Biochemist: The target is a DUF3263 domain-containing protein from Arcanobacterium, possibly just one domain of it, and the binder is a nanobody.

Target sequence: MESVEKDNPNQLTSIEEKVLTIEESWWKLAPTKDRAITQELGISPMKYYIILSRMLEDKRVWKAKPVLVDRLRRLRDAKADERQLRR

Starting nanobody: QVQLQESGGGTVQPGGSLKLSCSAAPEIVRRAIFMGWFRQAPGQEREFVAGIYWSDGTTYYADSVKGRFTISRDNAMNAVYLQMNSVKAEDTAVYYCAAFVLDLNTPLLMTYLYWGQGTQVTVSS

Numbering runs sequentially along each chain. What is the site like?

Structural biologist: It is mostly helical. The target offers aromatic surfaces at W26, W27 and Y49, a hydrophobic patch around L72 and L75, and many basic residues, including K33, R71, K79 and R83, with acidic E82 among them. All structures and binding effects here are computed predictions, not experimental results.

Biochemist: The first trial mutates the nanobody from M to A at position 110 and L to I at position 113. What do those residues touch?

Structural biologist: Both lie in CDR3, M110 against target M46 and Y49, and L113 against target T32. The variant is expected to be a weaker binder, so the starting design remains our baseline. No reliable pose emerges. Alanine may leave a gap, but neither mutation is tested alone.

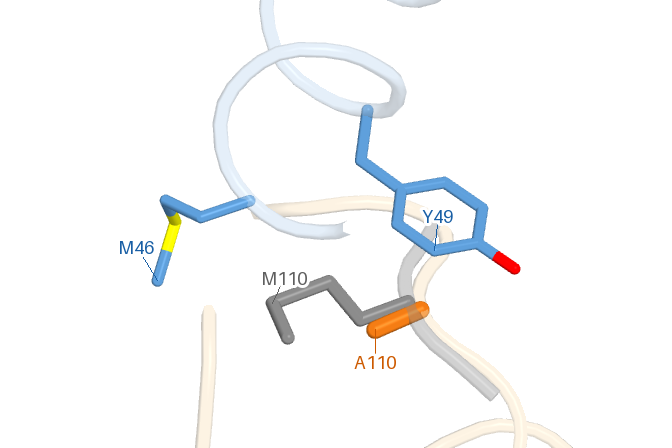
M to A at position 110 near target M46 and Y49, with the old side chain gray, the new one orange and target residues blue. Throughout, dashed lines are the polar contacts of just the one model drawn; a bond that most other predictions lack is treated as absent in the text.

Biochemist: What about R to K at position 30 with L to K at position 109?

Structural biologist: R30 in CDR1 forms a salt bridge with target E82, while L109 in CDR3 nestles among target L52, L72, L75 and R76. This too is expected to be a weaker binder. Its placement is uncertain, though putting a charge among leucines is plausibly costly.

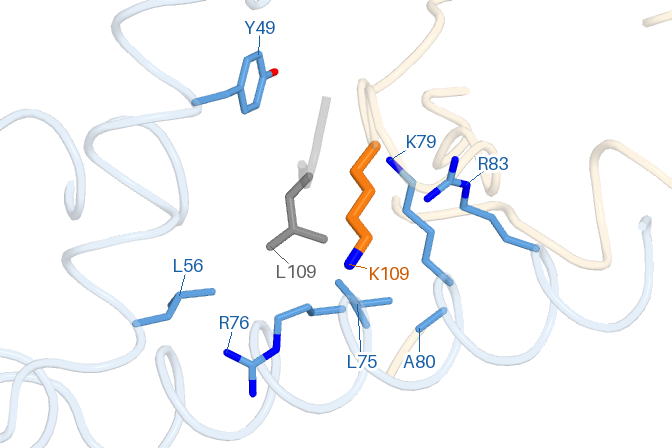
L to K at position 109, overlaid on the baseline pose, near target Y49, L56, L75 and R76.

Biochemist: And F to E at position 100?

Structural biologist: F100 in CDR3 rests against target W26 and K33. With glutamate, the design is expected to be a much stronger binder, and it becomes the baseline. E100 still contacts target W26, now with a hydrogen bond, and forms a salt bridge with target K33. The nanobody's framework F38 also gains contact with target W27. A carboxylate probably suits this spot because it can satisfy both an indole NH and a lysine's charge.

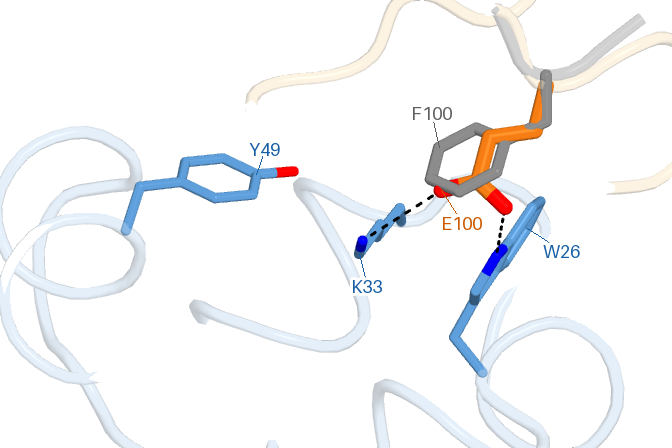
F to E at position 100, with target W26, K33 and Y49.

Biochemist: Next comes L to Y at position 102 with N to D at position 105.

Structural biologist: In CDR3, L102 leans on target K79 and N105 hydrogen-bonds to target R86. The result is expected to be a stronger binder, so both mutations join the baseline. Y102 retains target K79 and adds a hydrogen bond to E82, whereas D105 only grazes target R83. Nanobody D103 also gains a salt bridge to target K79. The contacts point toward tyrosine, but this trial cannot divide the credit.

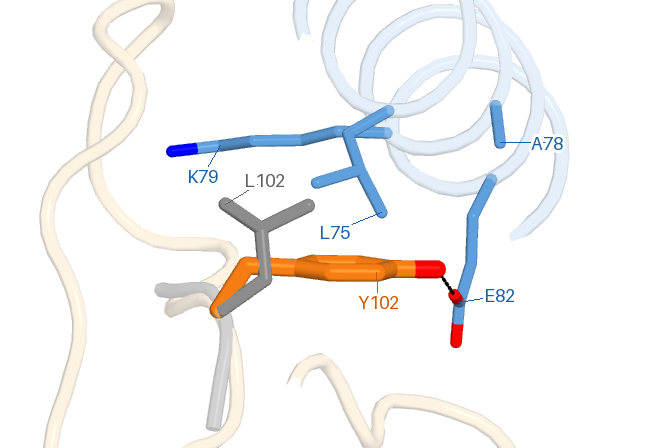
L to Y at position 102, with target L75, A78, K79 and E82.

Biochemist: How does L to F at position 113 fare?

Structural biologist: In this baseline, L113 touches target W26 and T32. The mutant is expected to be a weaker binder. F113 keeps only target W26, and nanobody E100 loses its hydrogen bond and packing with that tryptophan. The larger ring may disrupt its neighbour's fit.

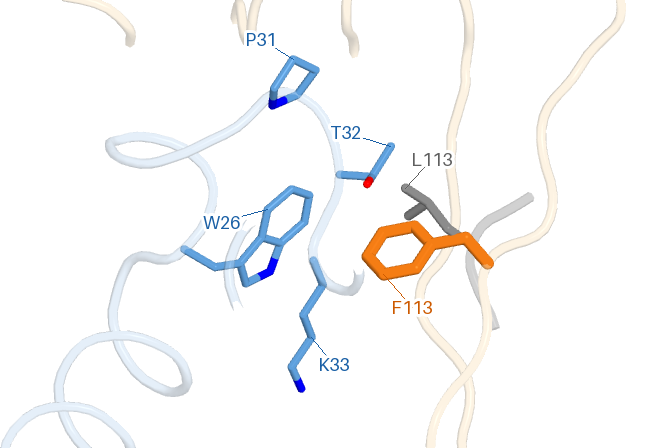
L to F at position 113, with target W26, P31, T32 and K33.

Biochemist: What happens with S to D at position 55 and T to E at position 106?

Structural biologist: S55 in CDR2 has no consistent partner. T106 in CDR3 makes backbone hydrogen bonds to target K79 and R83, plus a side-chain bond to K79. This combination is expected to be a much weaker binder. D55 reaches target R71, and E106 keeps just the backbone bonds. Salt bridges from nanobody D56 to target R71 and nanobody D103 to target K79 disappear, so the added acids may disturb existing pairings.

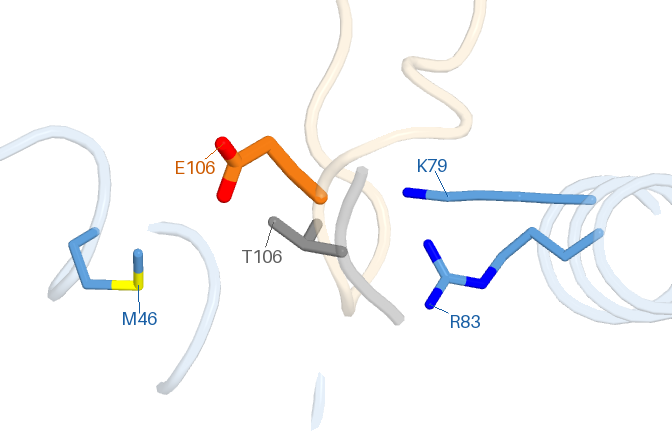
T to E at position 106, with target M46, K79 and R83.

Biochemist: Suppose we take F to Y at position 34 and D to K at position 105.

Structural biologist: F34 in CDR1 lies against target W27, and D105 skims target R83. That variant is expected to be a weaker binder. Both replacements keep those contacts, leaving no direct explanation. Nanobody R31 does come near target R86, which might add repulsion.

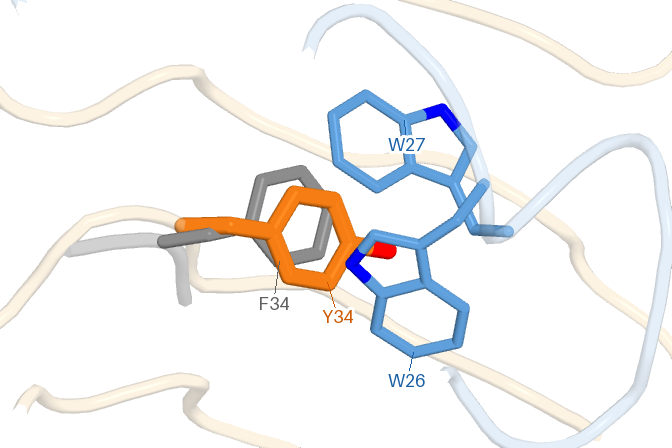
F to Y at position 34, with target W26 and W27.

Biochemist: What does S to D at position 55 do alone?

Structural biologist: The serine has no lasting contact to lose, yet the mutant is expected to be a weaker binder. D55 touches target R71 and forms a salt bridge with R74, but nanobody D103 again loses its bridge to target K79. The trade seems unfavorable. The larger drop in the earlier pair suggests that glutamate at position 106 adds its own cost.

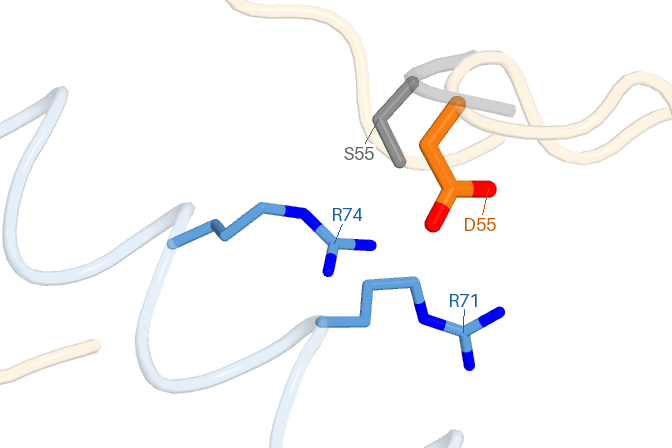
S to D at position 55, with target R71 and R74.

Biochemist: And F to I at position 34?

Structural biologist: This replaces the ring beside target W27, and the design is expected to be a weaker binder. I34 still reaches that tryptophan, though the bridge from nanobody D103 to target K79 goes. A branched side chain may match the flat indole less well than phenylalanine.

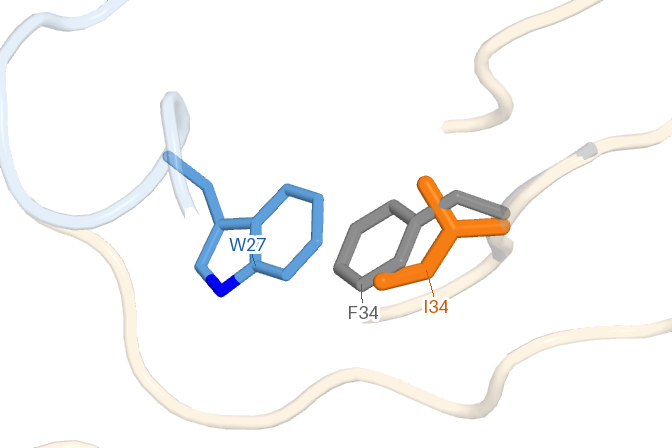
F to I at position 34, with target W27.

Biochemist: Another trial pairs E to G at position 100 with L to W at position 108.

Structural biologist: E100 engages target W26 and K33. L108, also in CDR3, sits on target Y49 and makes a backbone hydrogen bond to target K79. We should expect a much weaker binder. There is no trustworthy pose to inspect, but glycine removes the carboxylate and tryptophan may be too bulky. Either could contribute.

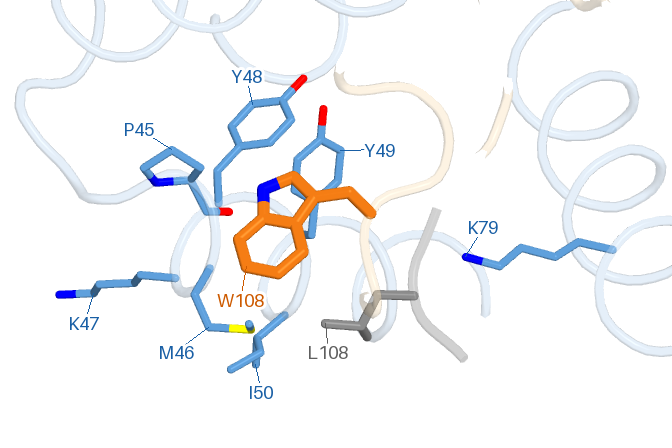
L to W at position 108, overlaid on the baseline pose, near target M46, Y49, I50 and K79.

Biochemist: How about D to L at position 56 with Y to L at position 102?

Structural biologist: D56 in CDR2 pairs with target R71, and Y102 contacts target K79 and E82. With both leucines, the nanobody is expected to be a weaker binder. They still touch target R71 and K79, respectively, but supply neither the salt bridge nor the hydrogen bond to target E82. Packing alone seems a poor substitute.

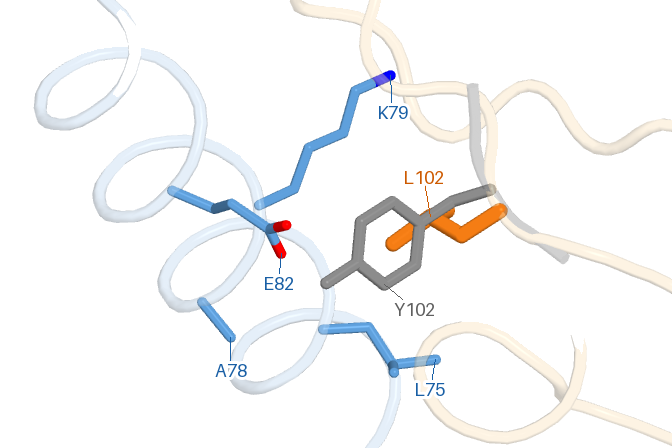
Y to L at position 102, with target L75, A78, K79 and E82.

Biochemist: What follows from F to M at position 34 and L to E at position 104?

Structural biologist: F34 meets target W27, while L104 in CDR3 lies across target E82, R83 and R86, with a backbone hydrogen bond to R83. This design is expected to be a much weaker binder. M34 keeps its partner, but E104 loses leucine's contacts and puts negative charge beside target E82. Repulsion and lost packing are likely causes, though methionine may share the blame.

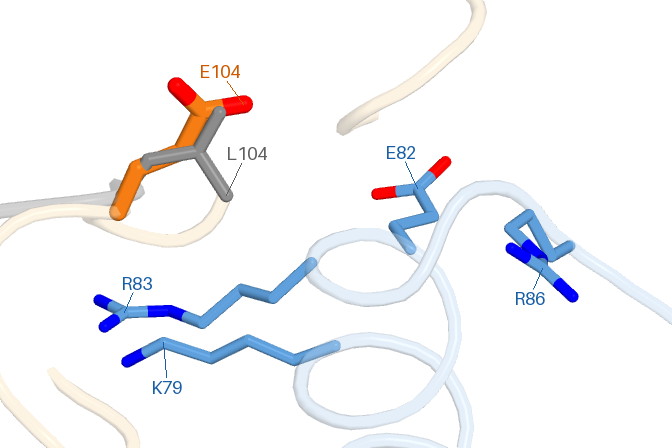
L to E at position 104, with target K79, E82, R83 and R86.

Biochemist: And L to V at position 108 with T to S at position 111?

Structural biologist: L108 contacts target Y49 and K79, while T111 in CDR3 now only brushes target K33 and Y49. The variant is expected to be a stronger binder and becomes the baseline. V108 preserves the packing and backbone bond, and S111 hydrogen-bonds to target Y49. Smaller side chains may let the loop settle better, though their separate effects are unknown.

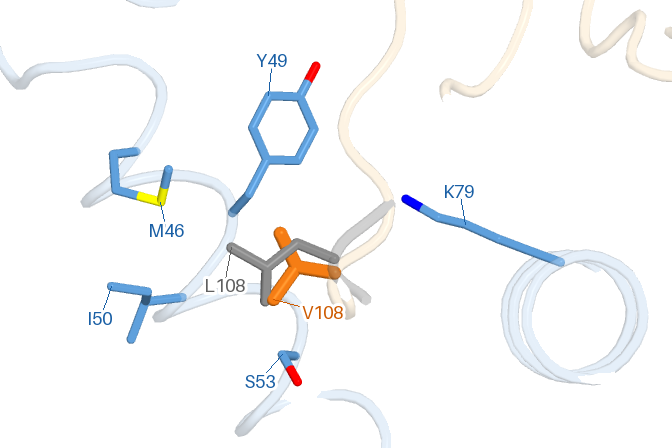
L to V at position 108, with target M46, Y49, I50, S53 and K79.

Biochemist: What of F to Y at position 34 with L to F at position 109?

Structural biologist: F34 rests on target W27, and L109 on target L72, L75 and R76. Here the expectation is a much weaker binder. F109 spreads toward target Y49, L52, S53 and L56, and the nanobody shifts. Y34 has no stable contact, while framework F38 loses target W26 and framework E45 loses its bridge to target R35. The bulkier F109 may displace the rest, but it is not tested alone.

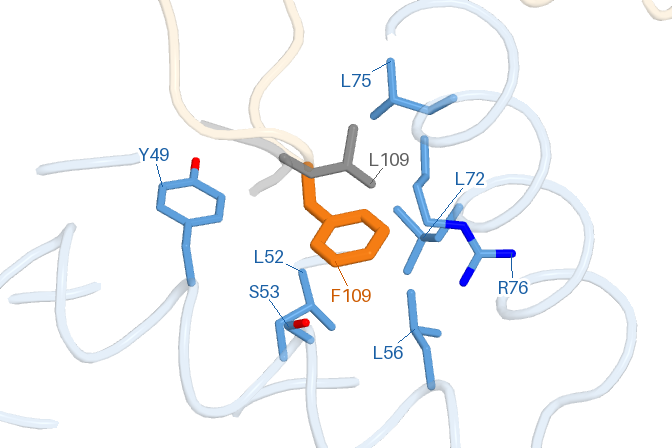
L to F at position 109, with target Y49, L52, L56, L72, L75 and R76.

Biochemist: How does Y to Q at position 60 turn out?

Structural biologist: Y60 in CDR2 lies against target W27 and hydrogen-bonds to target R71. The glutamine version is expected to be a weaker binder. Q60 keeps the tryptophan contact but loses the bond, and new bonds from nanobody Y53 to the target backbone apparently do not compensate. Tyrosine probably has the shape and reach to serve both partners.

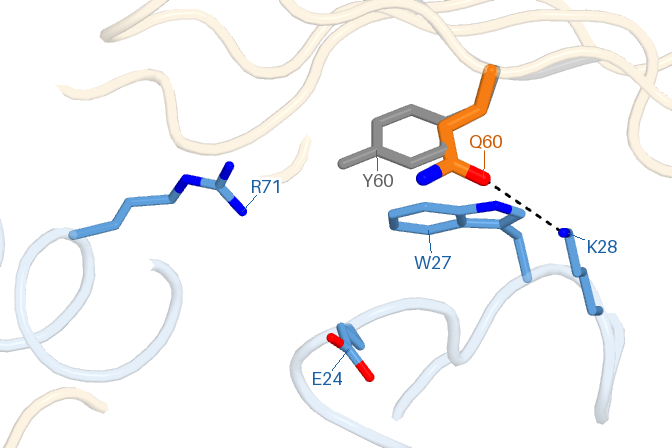
Y to Q at position 60, with target E24, W27, K28 and R71.

Biochemist: And Y to D at position 102?

Structural biologist: Y102 now covers target L75 and K79 and hydrogen-bonds to target E82. This mutant is expected to be a much weaker binder. D102 forms a salt bridge with target K79, but nanobody D103 loses its own, and tyrosine's other contacts vanish. The adjacent acids may compete for one lysine.

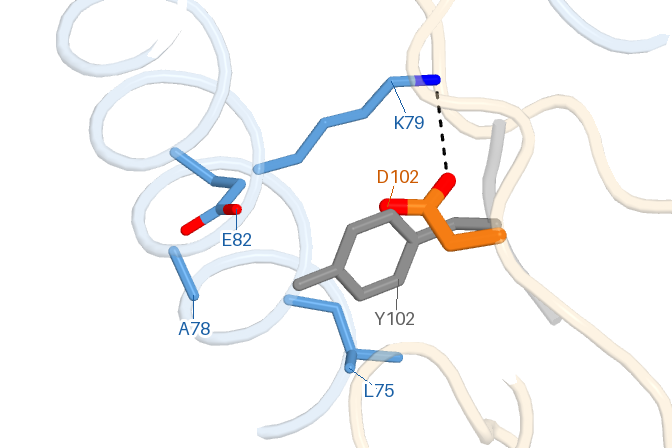
Y to D at position 102, with target L75, A78, K79 and E82.

Biochemist: Which design comes out best overall?

Structural biologist: The one carrying F to E at position 100, L to Y at position 102, N to D at position 105, L to V at position 108 and T to S at position 111. It is expected to be a much stronger binder than the start, and its interface is confidently predicted.

Final nanobody: QVQLQESGGGTVQPGGSLKLSCSAAPEIVRRAIFMGWFRQAPGQEREFVAGIYWSDGTTYYADSVKGRFTISRDNAMNAVYLQMNSVKAEDTAVYYCAAEVYDLDTPVLMSYLYWGQGTQVTVSS

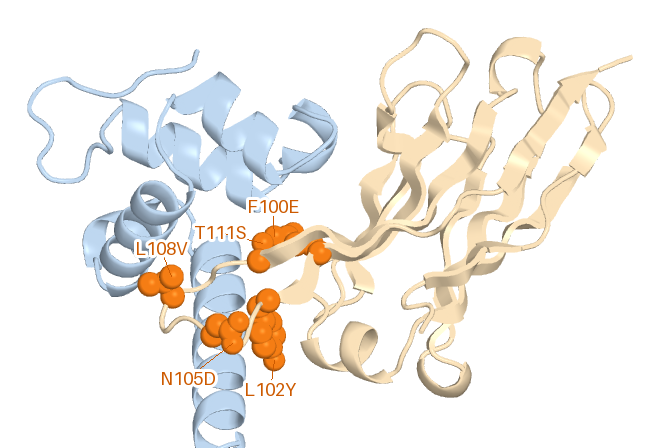
The whole final complex, with the target pale blue, the nanobody pale orange and side chains that differ from the start as orange spheres.

Biochemist: So what does this target want from a binder?

Structural biologist: The predictions favor a CDR3 that combines packing with well-placed polar groups. The clearest case is glutamate at position 100, facing target W26 and K33, followed by tyrosine at 102, spanning target L75, K79 and E82. Paired mutations support valine at 108 and serine at 111 beside target Y49, and keeping the binder's L104, T106, L109 and M110. Elsewhere, the predictions favor binder F34 and Y60 against target W27, and binder D56 opposite target R71.

They disfavor phenylalanine at binder position 113 and, less certainly, extra bulk at 108 or 109 and charge at 104 or 109. Although the site is rich in basic residues, added acids are best avoided where they disturb an existing salt bridge, as they appear to at binder positions 55 and 102.